# Editing a minibinder against a Syntrophales phosphoesterase

We start with a 79-residue minibinder that lies against a phosphoesterase from Syntrophales, holding it mainly through a loop and a strand. The structures and binding effects we discuss all come from computation, not from experiments.

The target sequence: MNENKVKIGVLSDTHISGFDQNLKKNIDEHFSDVDLIFHAGDLVDLCVLDLFGDKDVRAVCGNMDNRRVKEELPEHLLMDIAGFKIGLIHGWGSPEGMERRLADRLGKLDCIVFGHTHYPVHKTINGIFFFNPGSAVDKRFARERSIGILELGREIRGRIITIK

The starting binder: QEFFRFAKRKKPSESELAKIVRKARRRGRLDEKSGRIVLPPSEADKFEGRKGFRRRVLKGQKVLVRISPEVLERLLKLL

The two are predicted to dock like this:
Amino acid sequence: MNENKVKIGVLSDTHISGFDQNLKKNIDEHFSDVDLIFHAGDLVDLCVLDLFGDKDVRAVCGNMDNRRVKEELPEHLLMDIAGFKIGLIHGWGSPEGMERRLADRLGKLDCIVFGHTHYPVHKTINGIFFFNPGSAVDKRFARERSIGILELGREIRGRIITIK
Amino acid sequence: QEFFRFAKRKKPSESELAKIVRKARRRGRLDEKSGRIVLPPSEADKFEGRKGFRRRVLKGQKVLVRISPEVLERLLKLL
């Protein structure tokens, strides 16, 4: 009855180049029952994707990613999931005006998932649901580390999870 | 650019998956050391949500399917 409902684990800006036990623990705890995982860029090494076990992954490269990541991963992805048109892109520039820039770049979508700013966002502007999970490894200005969950059913719902 | 679809689907049999993997090996598309196969989306969809397989979208409308060593060994013996 609810088999068209899709649950997505979302993270971004992990900025690691090796195994991170704390991040792995949080992924196992919060993403155990998701159908797929989005990574919105700045990994910075493909090894980060090994933390997700057998989960399917949609990932894009960001500005701080190493050469191998930039060669293998796309700069953005457009997806059709549960009847929704979803964009995944890292983002660029300042947090101010980000949503407009993303919409100008990707066009009219139901949802745009992004990163870059390390600042969590979940809000709708002009019919587009913008979602930024924050940084899973908070190295600078964000006060807290965070990841996100998107649920695609009759509507798109997003939530931010503060992690330790 | 095309929209990549995702939908929960009925899972194919292990025999069906083994046929795809054996075909990829015969055509030189399987990296047996890493367990990696690069497939078009329509073929990669058959591995969706299956234990021992992981899919990742690459540039150029291609999908990387990575098969765990344990599962790869089992599938290559399944004849």

In the binder's N-terminal loop, F3, F4 and F6 lie against largely hydrophobic target side chains, while the backbone hydrogen-bonds to target L78 and D80. The binder's second strand runs past target V57 and on toward E72. Around these segments, basic binder residues pair with the target's acids.

We compare each mutant with the reference, the best design so far, beginning with the starting binder.

## E48->K

With E48->K, in a binder loop, predicted affinity falls. The glutamate only grazes target D56, and the mutant cannot be placed reliably. A lysine might seem a good partner for that aspartate, so this contact does not explain the loss.

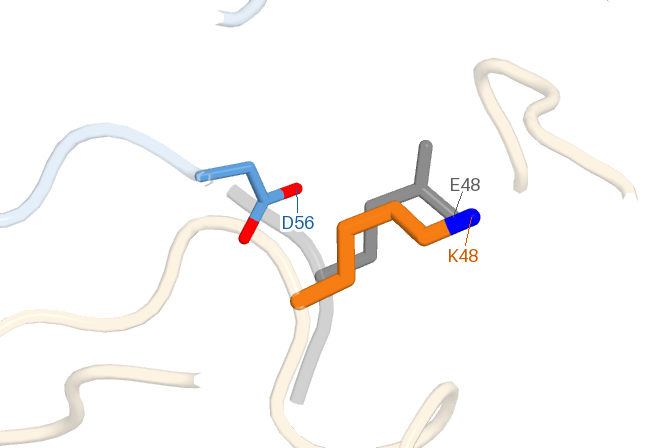
E48->K near target D56, with the old side chain in gray, the new one in orange and target residues in blue. The close-ups each come from a single predicted structure, whose polar contacts are dashed; the description keeps to bonds found in a majority of the models.

## E48->M

E48->M leaves predicted affinity about the same. Methionine brushes target D56 as glutamate did, although binder R55 loses a backbone hydrogen bond to that residue. The negative charge seems dispensable for now, and we keep the reference.

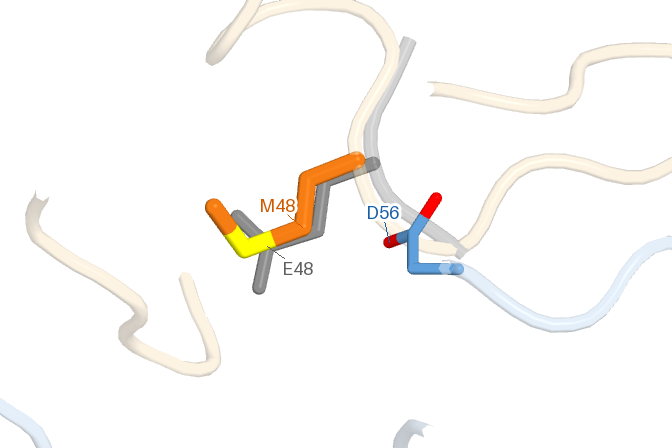
E48->M beside target D56.

## R56->Q

R56->Q, in the binder's second strand, makes little difference to predicted binding. Glutamine still rests against target L49 and L73 but gives up arginine's salt bridge to E72. We can infer that this bridge contributes little.

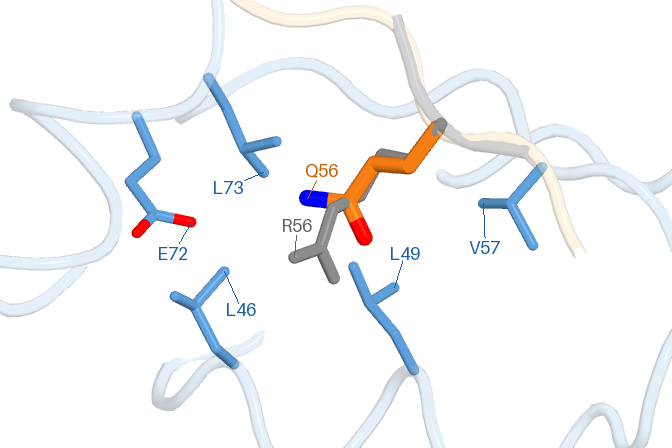
R56->Q among target L49, E72 and L73.

## L58->K

Further along that strand, the L58->K mutant is predicted to bind more weakly. Leucine lies against target E72, and with lysine the binder's position becomes uncertain. A nonpolar surface against the glutamate's carbon chain may be worth more than an opposite charge.

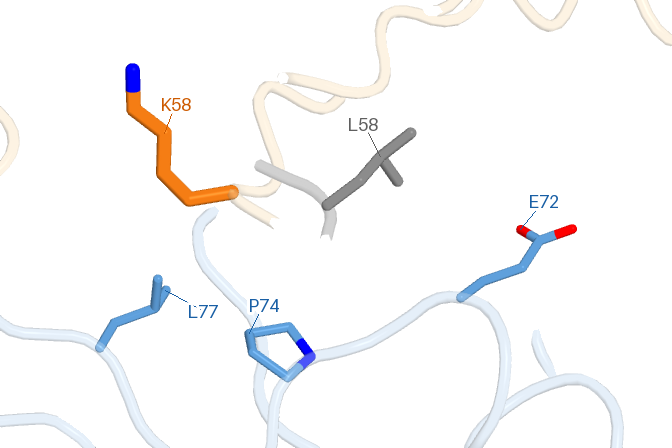
L58->K with target E72, P74 and L77.

## E2->D, K51->R and F53->L

Together, E2->D, K51->R and F53->L lower predicted affinity. Binder E2 only skims target L78, F53 skims D54, and K51 has no lasting partner. The mutant yields no dependable model, and such marginal contacts do not explain why these conservative edits cost anything.

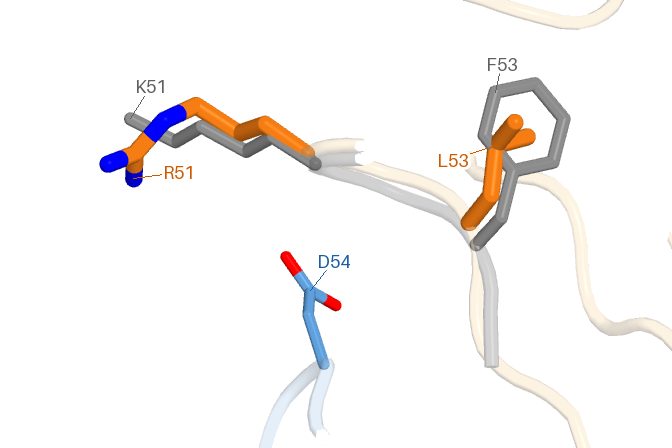
F53->L and K51->R near target D54.

## R5->Y, K8->F and F53->L

Predicted affinity falls sharply with R5->Y, K8->F and F53->L, and the binding arrangement is unresolved. In the reference, binder R5 and F53 barely reach the target, but K8 forms a salt bridge with target D35 and a hydrogen bond to the backbone of K5. Phenylalanine can make neither, so K8->F is a plausible cause, though it is not tested alone.

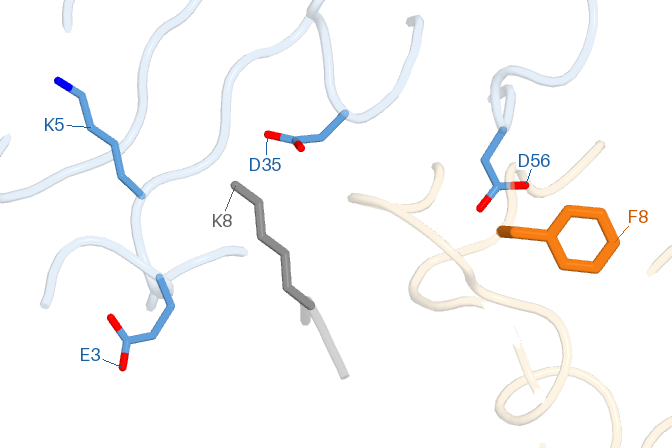
K8->F, overlaid on the reference pose, near target K5 and D35.

## F3->N and K59->F

The mutant combining F3->N and K59->F is predicted to bind much more weakly. Binder F3 normally nestles against target L78, M79, K85 and L109, while the K59 side chain hydrogen-bonds to the backbone of target K70. Asparagine offers little hydrophobic surface, and phenylalanine has no side-chain donor. Either could matter, and we have no trustworthy structure to consult.

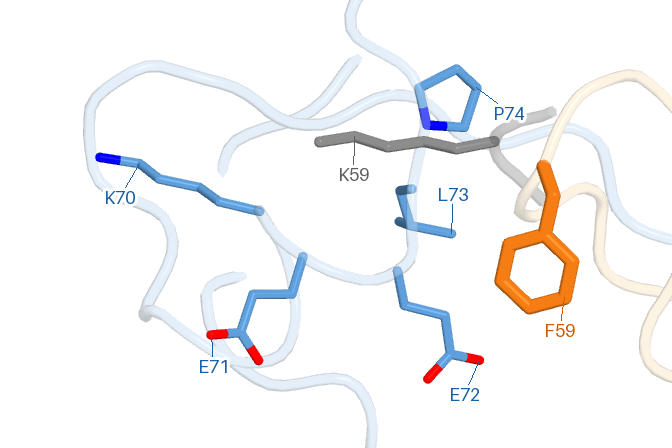
K59->F, overlaid on the reference pose, along target K70 to P74.

## R56->K

R56->K lowers predicted affinity and leaves the binder's placement in doubt. Lysine keeps the charge that arginine presents to target E72, yet fares worse than neutral glutamine. The contacts do not account for this, but charge alone is evidently a poor guide here.

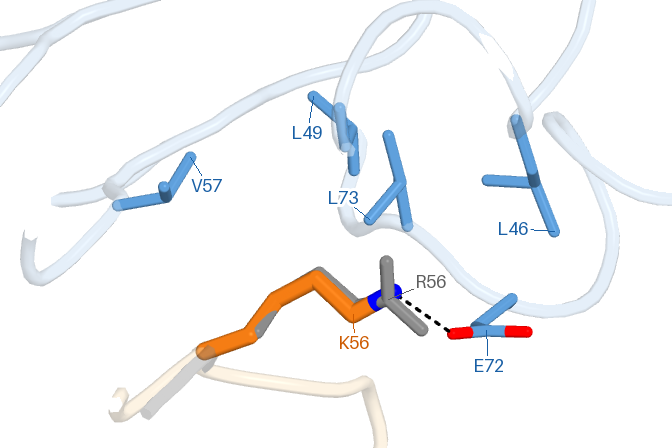
R56->K among target L49, E72 and L73.

## R55->T

With R55->T, in the second strand, predicted affinity rises substantially. Arginine forms a salt bridge with target D56 but also sits close to the like charge of target R58. Threonine hydrogen-bonds to both and preserves the backbone pairing with target V57. Nearby, binder E48 gains a salt bridge to R58, and the G49 backbone bonds to D56.

Relieving the repulsion probably lets this whole polar network form. This mutant becomes the reference.

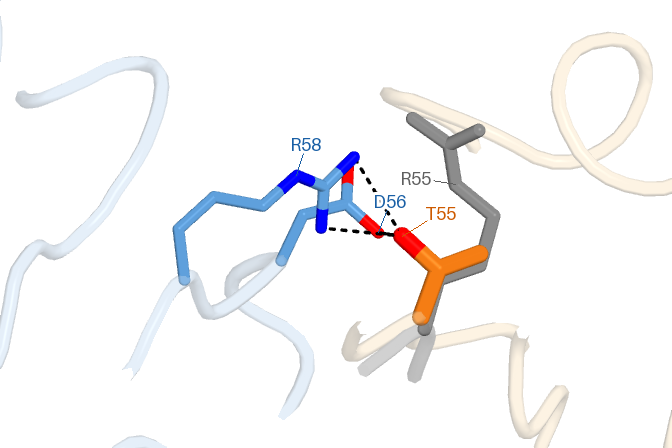
R55->T with target D56 and R58.

## T55->H, R56->M and K59->R

T55->H, R56->M and K59->R together leave predicted affinity essentially unchanged. Histidine keeps hydrogen bonds to target R58, methionine stays against target L49 and V57, and the new arginine bonds to the backbone of target K70 and L73. The salt bridges from binder position 56 to E72 and from binder R54 to D50 disappear. Gains and losses may cancel, and the reference stands.

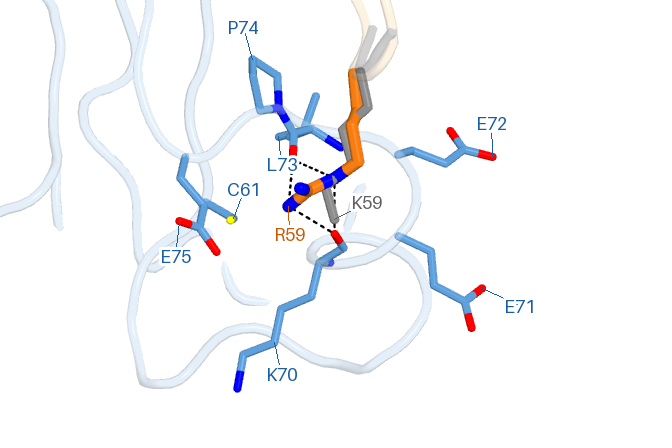
K59->R beside target K70, E72, L73 and P74.

## R9->K

The R9->K mutant is predicted to bind about as tightly as the reference. This loop arginine only brushes target N4, and lysine finds no regular partner, so there seems little at stake.

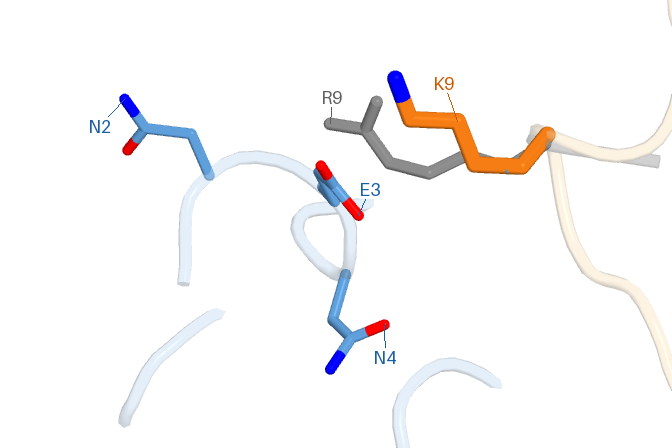
R9->K near target N2, E3 and N4.

## P12->A and R56->N

With P12->A and R56->N, the binder is predicted to bind more tightly. Loop position 12 makes no sustained target contact before or after. Asparagine drops the salt bridge to target E72 and only lightly meets L49, V57 and their neighbors. These contacts do not explain the gain, and we cannot assign it to either edit. Both enter the reference.

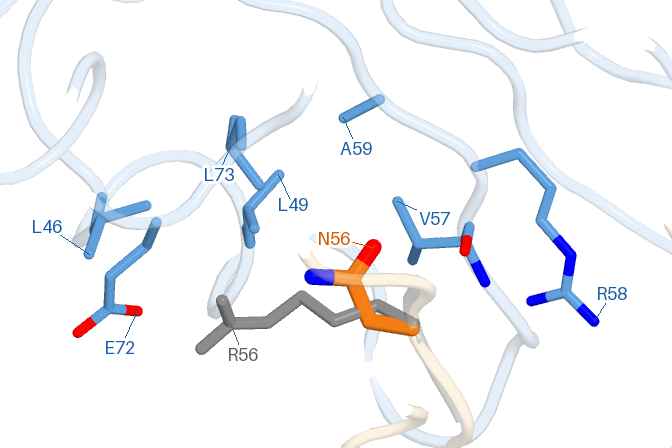
R56->N among target L49, V57, E72 and L73.

## E48->V, G49->S and P69->R

E48->V, G49->S and P69->R bring a large fall in predicted affinity, with no reliable placement. In this reference, binder E48 pairs with target R58, the G49 backbone bonds to D56, and P69, in a helix, has no persistent target contact. Valine cannot form the salt bridge, which may matter now that T55 is present, but the other edits could also contribute.

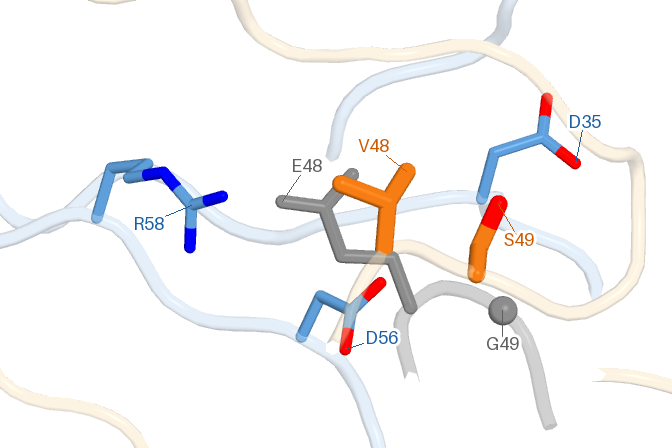
E48->V and G49->S near target D56 and R58.

## F6->W

Predicted affinity holds steady with F6->W in the N-terminal loop. Tryptophan covers target V6, D35, L36 and I81 as phenylalanine does, keeps the backbone bond to D80, and adds a hydrogen bond to D56. The site appears to accept a larger ring without rewarding it, so we keep F6.

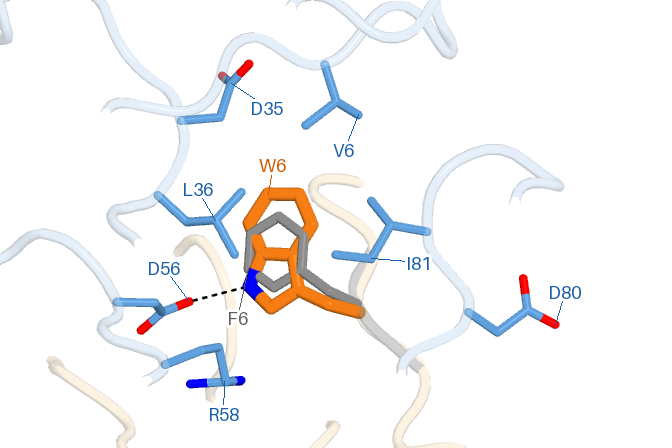
F6->W against target V6, L36, D56 and I81.

## F6->S, K51->R and G52->K

The mutant with F6->S, K51->R and G52->K is predicted to bind far more weakly, and its position is uncertain. Serine is too small and polar to replace the ring against target V6, L36 and I81. Binder K51 only grazes target D54, but the G52 backbone bonds to it, and replacing glycine could strain that loop. We cannot separate these effects.

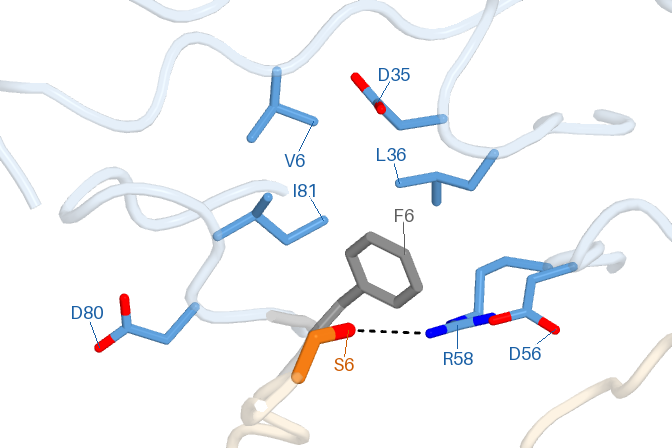
F6->S near target V6, L36 and I81.

## F4->Y

F4->Y has no appreciable effect on predicted affinity. Tyrosine keeps the backbone hydrogen bonds to target L78 and D80 but loses the ring's contact with L77, and binder F6 loses touch with target D35. The backbone seems to do the main work at this position. The reference stays.

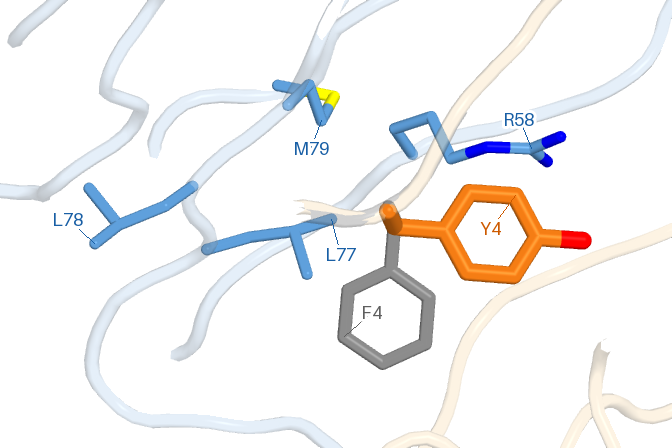
F4->Y beside target L77, L78 and M79.

## F6->P and R9->I

Predicted affinity falls with F6->P and R9->I. Binder position 9 has no stable target contact either way. Proline retains only the contact with target I81 and, lacking an amide hydrogen, loses the backbone bond to D80. Binder F4 also leaves target L77, and K8 loses its bond to target K5. The loop appears to loosen, probably because of proline, though that edit is not isolated.

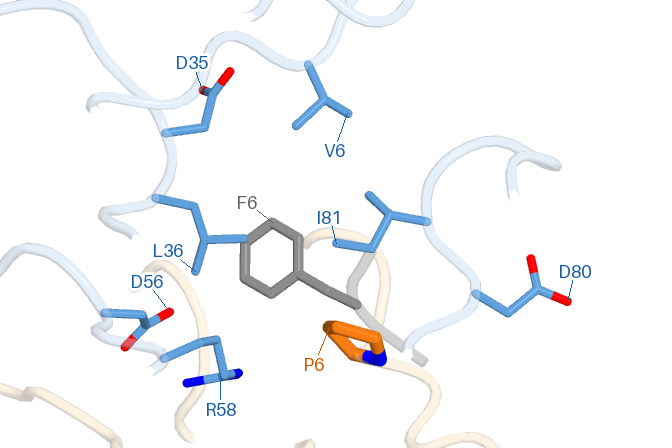
F6->P near target V6, L36, D80 and I81.

## F4->Y, G49->S and S68->R

With the loop edits F4->Y, G49->S and S68->R, predicted affinity rises. Tyrosine keeps its backbone bonds to target L78 and D80, and S49 keeps the one to D56. Binder position 68, previously without a steady partner, now forms a salt bridge with target D54. Since F4->Y alone changes little, that bridge is an attractive explanation, but G49->S or the combination may contribute. All three edits join the reference.

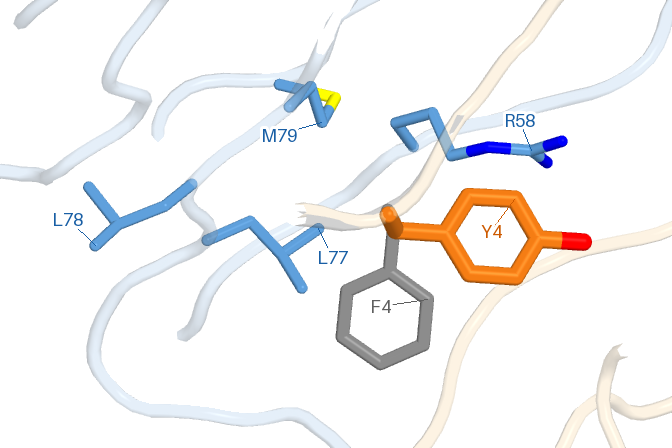
F4->Y with target R58, L77, L78 and M79.

## What this target wants from a binder

That last reference is the best design overall. It carries F4->Y, P12->A, G49->S, R55->T, R56->N and S68->R, has a confidently modelled interface, and is predicted to bind much more tightly than the starting binder.

The final binder: QEFYRFAKRKKASESELAKIVRKARRRGRLDEKSGRIVLPPSEADKFESRKGFRTNVLKGQKVLVRIRPEVLERLLKLL

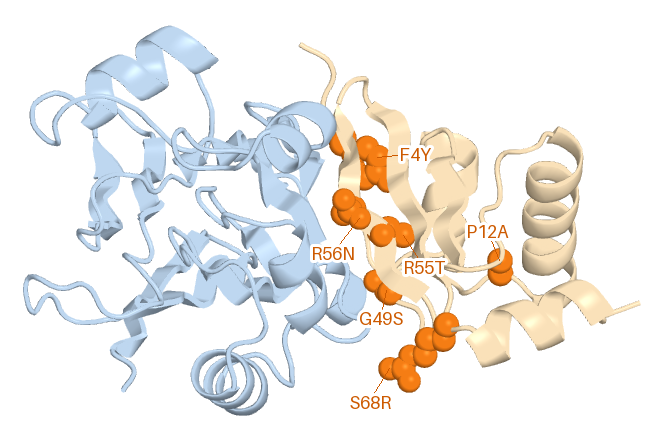
The final complex, with the target in pale blue, the binder in pale orange and side chains that differ from the start as orange spheres.

The predictions favor an N-terminal loop with aromatic rings at binder positions 3 and 6, against the target's L78/M79 and V6/L36/I81 patches, and with the backbone at 4 and 6 free to bond to target L78 and D80. Mutants with small polar residues or proline in place of those rings fare poorly, though always alongside other edits.

On the second strand, the clearest preference is for a neutral hydrogen-bonding residue such as threonine at binder position 55, facing target D56 and R58, with binder E48 nearby to pair with R58. Position 56 needs no charge, leucine suits 58, and a long basic donor at 59 reaches the target backbone at K70.

Around the rim, the favored design sets binder K8, R54, R66 and R68 against target D35, D50 and D54. But a nearby acid does not guarantee a benefit from positive charge: the predictions argue against lysine at binder positions 48, 56 and 58, and against arginine at 55, where it crowds the target's own R58.